# An antibody Fv against a nuclear transport factor 2 family protein

The target, a nuclear transport factor 2 family protein from Nocardiaceae: MTTPRELADRYVERVNAGDLEGIVALFAVDAELLNPFGHFVGSDQVRGFYEKTILTVVPRVTAAGWVEQDNRIAFELEARVDGYQAVQYAMDHLTMSADREHIGRMALYYRQLSQ

The starting Fv, with its heavy (H:) and light (L:) chains each numbered sequentially: VH: QVQLQQSGAELMKPGASVKISCKSTGYTFTSSFMEWIKQRPGHGLEWIGEINLNYKFKNYNEKFKGKATFTADTSSNTAYMQLSSLTFEDSAVYYCARRSSYKMSNDENYWGQGTSVTVSS VL: DIVMTQSPSSLSASLGGRVTITCKASQDIMPPVGWYQHRPGKGPRLLIHYGSKTAPGIPSRFSGGGSGRDYSFNISNLEPEDIATYYCLQSFMYSTFGGGTKLEIK

The two are predicted to dock like this:
Amino acid sequence: MTTPRELADRYVERVNAGDLEGIVALFAVDAELLNPFGHFVGSDQVRGFYEKTILTVVPRVTAAGWVEQDNRIAFELEARVDGYQAVQYAMDHLTMSADREHIGRMALYYRQLSQ
Amino acid sequence: QVQLQQSGAELMKPGASVKISCKSTGYTFTSSFMEWIKQRPGHGLEWIGEINLNYKFKNYNEKFKGKATFTADTSSNTAYMQLSSLTFEDSAVYYCARRSSYKMSNDENYWGQGTSVTVSS
Amino acid sequence: DIVMTQSPSSLSASLGGRVTITCKASQDIMPPVGWYQHRPGKGPRLLIHYGSKTAPGIPSRFSGGGSGRDYSFNISNLEPEDIATYYCLQSFMYSTFGGGTKLEIK
């Protein structure tokens, strides 16, 4: 059985690798992804979001501030793109699927900087 | 080389619906989004939204939800945008544009020739 | 939604001259902006992507820069074919064009 932390580590690794199909494979086929841009349900919609973001921008992502309980983990994310000084800050909340092997639900909360 | 050919100009009455086509040629093996852009004279360019041609994932500018509807026919590499309940403010040139969904690089960005829609009584 | 404030809305310059156009985003954006040329009777054309990278086939006299909220676009050695309207575009999940800058050359 995979722990939430092991699944989160794979997620971060595959995001950093720009591995679209590898990212999608971490999600359950009926998984939900929630963020300020929408509510994405199922593999095709999840793929659409990561295709738009990962293949358009290949970010360097670092994670920290892990809080794990039961089948869930929350963590802070910083995303950086070479040649671009702005840093995107986010908090991710990952809930495992019932099979304890995949992401069942991922909620992304972006930090909006004032000004 | 990718080329985008749009359907011809349309003269429409208020309240009608119109469907604009955008056919791409010059095949690629990658997923890509077809984007739709509106330009009214004197108003600049306005992004309407996009559809992923392979997975039919759709993403609309909130201003155009309920106004624009995207569809695609993968077998003919043709994307469509339907505009409903036309008003004078829908009179514009409408562009389709295709951008590869590949990572940030010198990816290609292609625009159709535009389709003029004129709404008049 | 992200608002892109582009200035100036119009400008006039001489052949061989230089112009600068700016865009300010209402919040920090990623990726950096794209810059487009729209000549009358033609579809828009990508000039600069990722804030500062020249698109394939675009002359080096077109350049861009900036980060965060503040972006600039420059044309040097102005030529007659540069008569156009220029737009910045932020294009992460939802795309937003700037209001446009109409360039005339005298």

All structures and binding effects here are model predictions, and experiments might show something different.

## CDR-H3 and the surrounding loops

The first mutant combined H:M104->F and L:P32->Y, and predicted binding deteriorated relative to the starting design. H:M104 had packed against target V57 and made a backbone hydrogen bond with T56, while L:P32 rested on target Y84. The mutant could not be placed reliably, so neither new ring could be singled out as the cause.

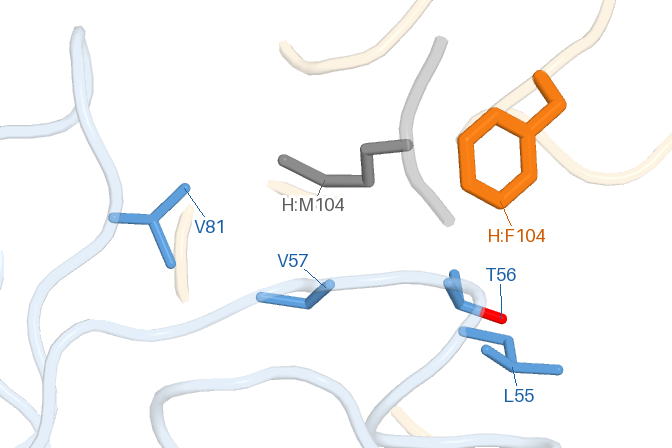
H:M104->F laid onto the earlier pose near target T56 and V57, with the old side chain gray, the new one orange and the target blue. Dashes in these pictures mark polar contacts in a single prediction; the description keeps to bonds found in a majority of the models.

Under H:F57->N and H:K103->I, the modelled interface became weaker. H:F57 had covered target F40 and G48, and H:K103 had touched V58 and bonded to L55 backbone to backbone. No dependable pose emerged. A small polar amide is plausibly a poor substitute for a ring against F40, though the pairing left that unproven.

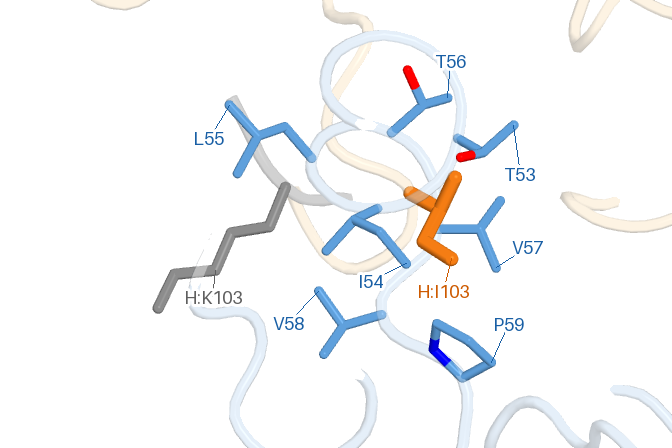
H:K103->I laid onto the earlier pose, near target L55 and V58.

Next came H:M104->G alone, predicted to bind about as tightly as the best design so far. Glycine gave up the T56 bond and the V57 packing and only grazed target L55, suggesting that the methionine had contributed little.

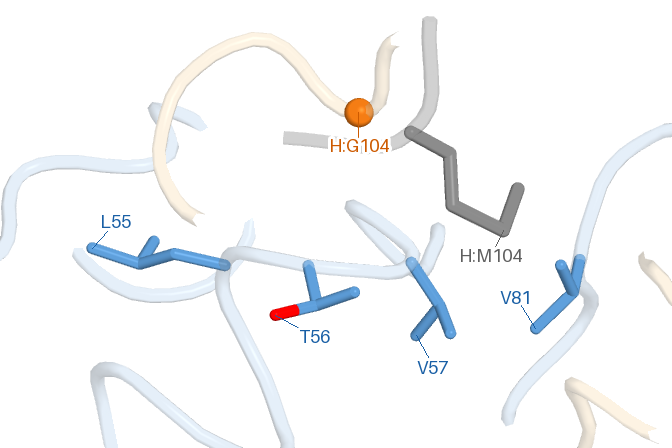
H:M104->G with target L55, T56 and V57.

## CDR-H1 and the light-chain loops

For H:S31->F, predicted binding fell. Serine had just brushed target E51, and the mutant's placement was uncertain. A bulky hydrophobic ring may have fitted badly beside that carboxylate.

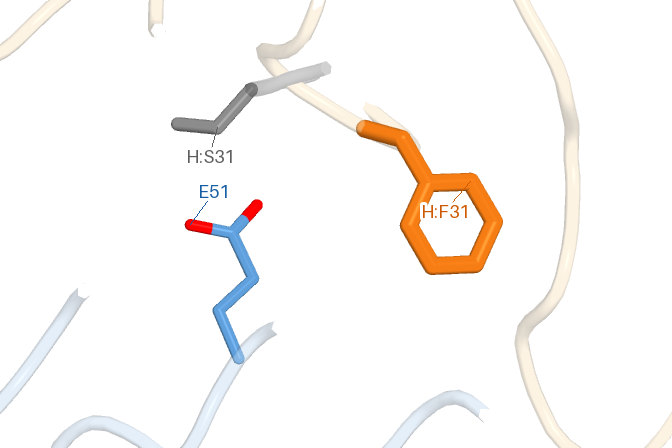
H:S31->F beside target E51.

With H:S31->P and L:D28->Y, the computed interface was neither stronger nor weaker. Proline kept the faint contact with target E51, and tyrosine lay against target L113 as aspartate had. Compact proline seemed easier to accommodate at H:31 than phenylalanine.

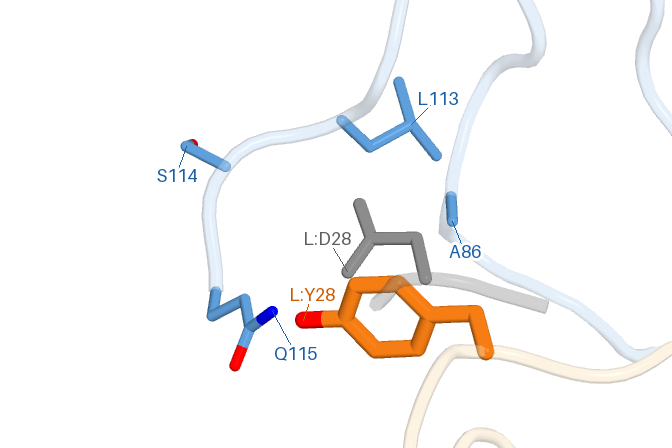
L:D28->Y near target L113, S114 and Q115.

The pair L:D28->N and L:P31->V gave a binder predicted to match the best design so far. Asparagine only skimmed target A86, Q88 and L113. Valine kept proline's packing on V57 and, having a backbone NH that proline lacks, could donate a hydrogen bond to Y84. Meanwhile H:K103 lost its L55 bond and L:M30 left Y84, so gains and losses may have cancelled.

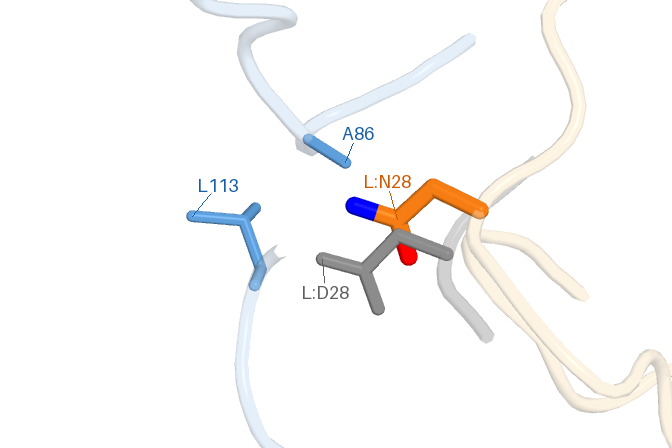
L:D28->N with target A86 and L113.

For H:S101->H with L:Y94->D, expected binding declined. H:S101 had barely reached target L55 and T56, whereas L:Y94 had packed on F37 and hydrogen-bonded to its backbone. The mutant had no trustworthy pose. Replacing an aromatic partner of F37 with a charge was a plausible culprit, but the histidine could also have mattered.

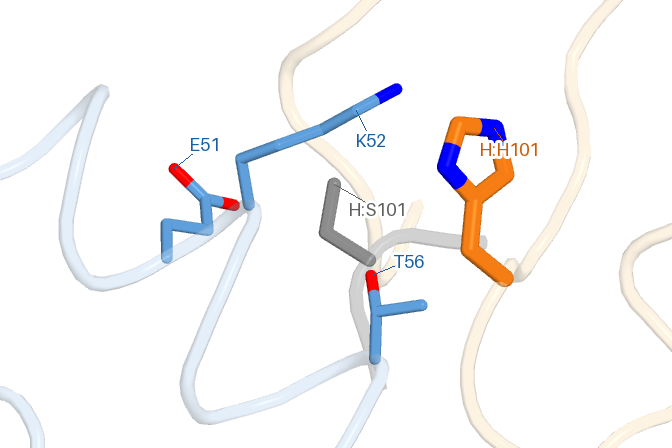
H:S101->H laid onto the earlier pose, near target E51, K52 and T56.

Under H:M104->Y and L:P31->L, the modelled interface became stronger. Tyrosine packed on target V58 in place of methionine's contacts with T56 and V57, and leucine lay on T56 where proline had met V57. L:F92 picked up V57, while L:M30 lost V81 and Y84. The larger side chains may have covered the end of this helix better, although neither was tested alone. Both were carried forward.

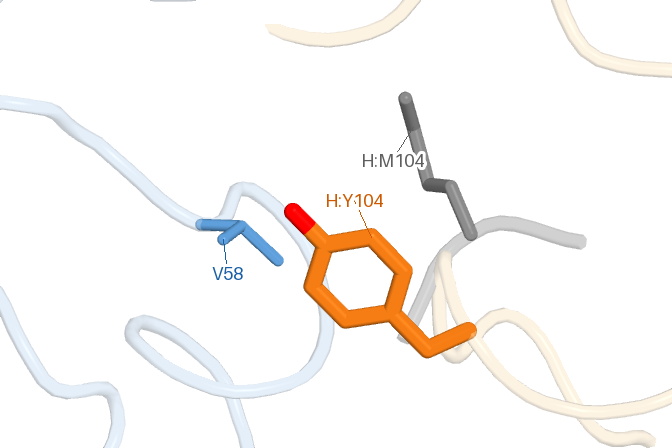
H:M104->Y beside target V58, with the old binder laid onto the new pose.

## Around target E51 and K52

The single change H:E50->Q produced a far looser predicted binder than the best design so far. Glutamate had packed against target K52 and formed a salt bridge with it, and the mutant could not be positioned with confidence. Glutamine is nearly the same size but neutral, which pointed to the charge as the important feature.

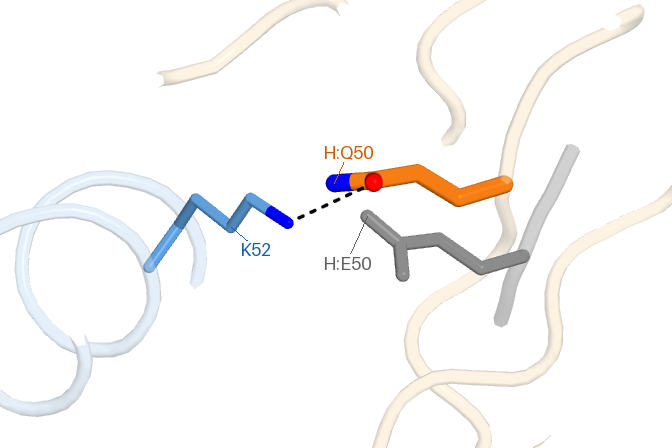
H:E50->Q beside target K52.

For H:S32->I, predicted binding improved greatly. Serine had scarcely touched target E51, and isoleucine made no lasting target contact. The differences lay nearby: H:S31 and H:Y55 gained hydrogen bonds to E51 as H:N52 lost its own, and H:Y55 settled against G48. Isoleucine probably acted indirectly, perhaps by bracing CDR-H1 so that its neighbors met the helix better. This mutant became the best design so far.

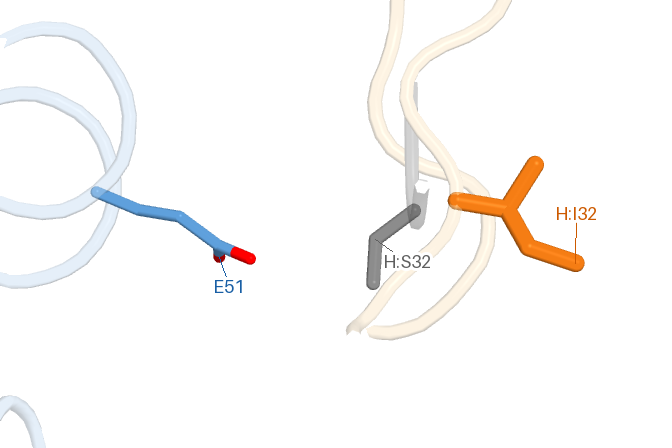
H:S32->I near target E51.

## The heavy-chain aromatics, CDR-L1 and CDR-L3

With H:F57->Y and H:K103->R, the computed interface became much weaker. H:F57 had been lying on target F40, Q45 and G48, and H:K103 still met L55 and V58. Both changes were conservative, yet no convincing pose was found. An added hydroxyl or a broader charged group might not have fitted, but the contacts could not settle it.

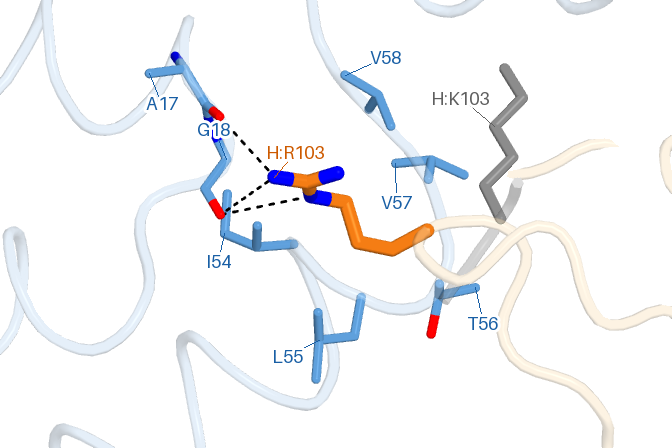
H:K103->R near target L55 and V58.

L:M30->S gave a binder predicted to be far looser. Methionine had packed on target Q88, while serine hardly reached Q88 or Y84. L:L31 gained V57, but L:F92 lost it, and H:K56 lost its backbone bond to target Q45. Serine was probably too short and polar to hold this edge in place.

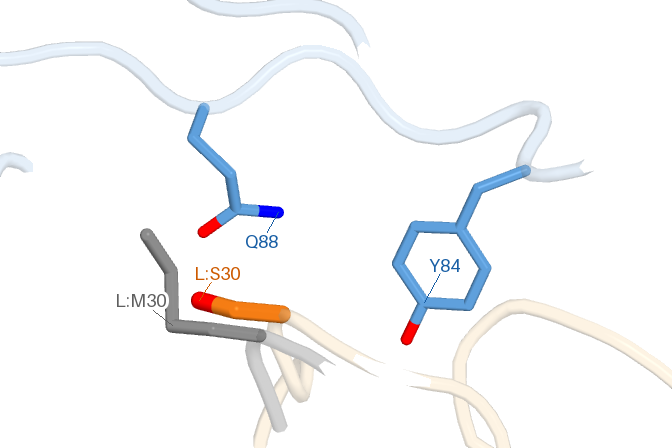
L:M30->S with target Y84 and Q88.

For H:F33->V with H:K103->V, expected binding dropped sharply, and the pose was unresolved. H:F33 had lain across target E51 and K52, whose aliphatic stretches offer a ring a useful surface, and valine has much less reach. The H:K103 contacts with L55 and V58 were also at stake, so the blame could not be divided.

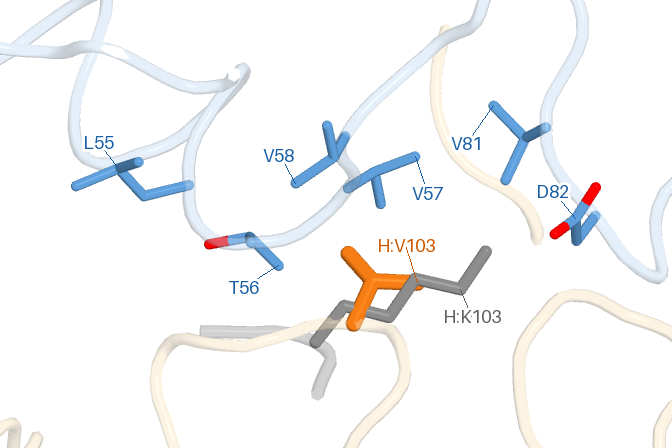
H:K103->V near target L55, V57 and V58.

Under L:M30->Y, the modelled interface became far weaker. Tyrosine reached beyond target Q88 to F37, Y110 and L113 and added a backbone bond to Q88, but the whole pose shifted. H:F33 came off K52, H:Y55 lost G48 and E51, and positively charged H:R99 ended up close to K52. New contacts from H:N52 to E51 and H:Y102 to V57 evidently did not compensate. Extra local packing seemed to have come at the heavy chain's expense.

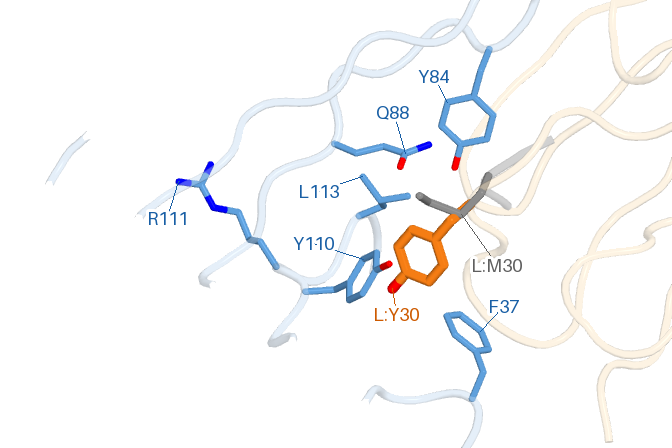
L:M30->Y among target F37, Q88, Y110 and L113.

The combination of H:F33->P and L:D28->P was predicted to bind much more loosely, with no reliable placement. It removed the ring lying on target E51 and K52, along with the aspartate that by then hydrogen-bonded to the backbone of target L113 and S114. Proline could replace neither role and might also have distorted either loop.

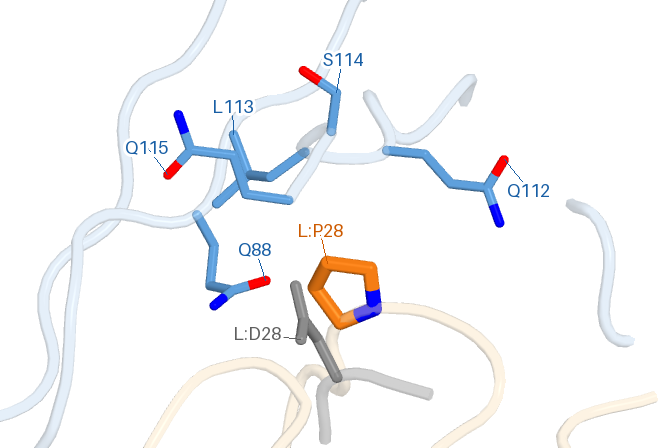
L:D28->P near target L113 and S114.

For H:K56->D with L:M93->F, predicted binding improved, and both changes were kept. Aspartate retained lysine's packing on target D44 and its backbone bonds to D44 and Q45, so those contacts explained no gain. Phenylalanine kept methionine's contacts with F37, F40, F49 and T53 and added K52. Elsewhere, L:M30 regained V81 and L:R69 bonded to the Q115 backbone, while L:I29 lost its bond to Y84. A ring plausibly suited the aromatic cluster, although its effect was not isolated.

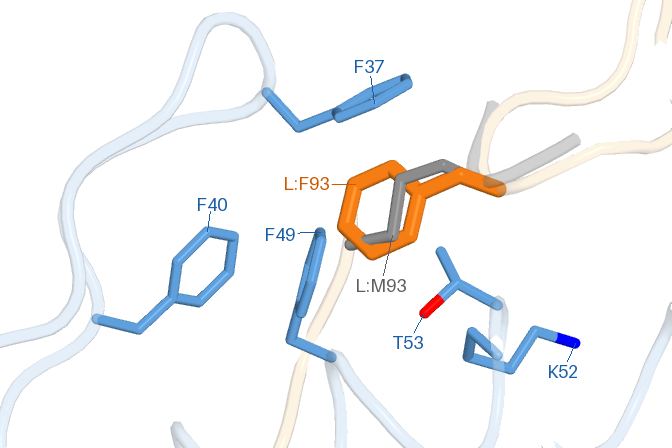
L:M93->F among target F37, F40, F49, K52 and T53.

## The whole interface

The best design overall carried H:S32->I, H:K56->D, H:M104->Y, L:P31->L and L:M93->F. It had a confidently modelled interface and was predicted to bind far better than the starting Fv.

Its sequence: VH: QVQLQQSGAELMKPGASVKISCKSTGYTFTSIFMEWIKQRPGHGLEWIGEINLNYDFKNYNEKFKGKATFTADTSSNTAYMQLSSLTFEDSAVYYCARRSSYKYSNDENYWGQGTSVTVSS VL: DIVMTQSPSSLSASLGGRVTITCKASQDIMLPVGWYQHRPGKGPRLLIHYGSKTAPGIPSRFSGGGSGRDYSFNISNLEPEDIATYYCLQSFFYSTFGGGTKLEIK

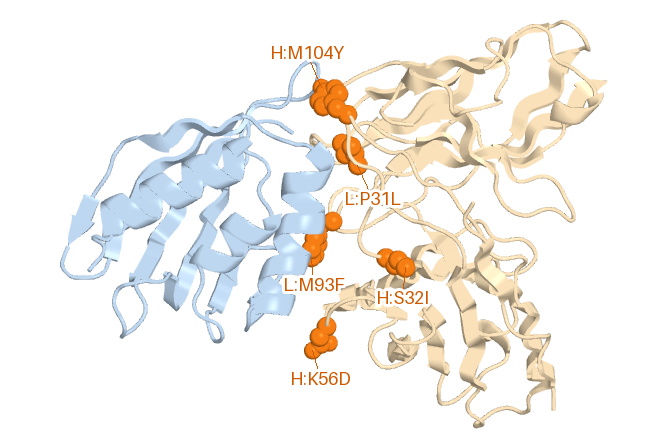
The final complex, with the target pale blue, the binder pale orange and the changed side chains as orange spheres.

The predictions favored a close fit along the target helix from D44 to V57. That meant a negative charge at H:50 for K52, a ring at H:33 across E51 and K52, and hydrogen-bonding groups at H:31 and H:55 for E51, apparently supported by isoleucine at H:32. The neighboring patch of target F37, F40 and F49 was best served by aromatics: H:F57, L:F92, L:F93 and L:Y94. Near T56, V57 and Q88, the preferred design had leucine at L:31, introduced with tyrosine at H:104, and a flexible, medium-sized methionine at L:30.

The clearest things to avoid were neutralizing H:E50, putting a bulky ring at H:31, and swapping L:M30 for something as small as serine or as large as tyrosine. Every mutant that replaced H:F33, H:F57, H:K103 or L:Y94 also lost predicted affinity, but always alongside another change, so the case for keeping each of them was less certain.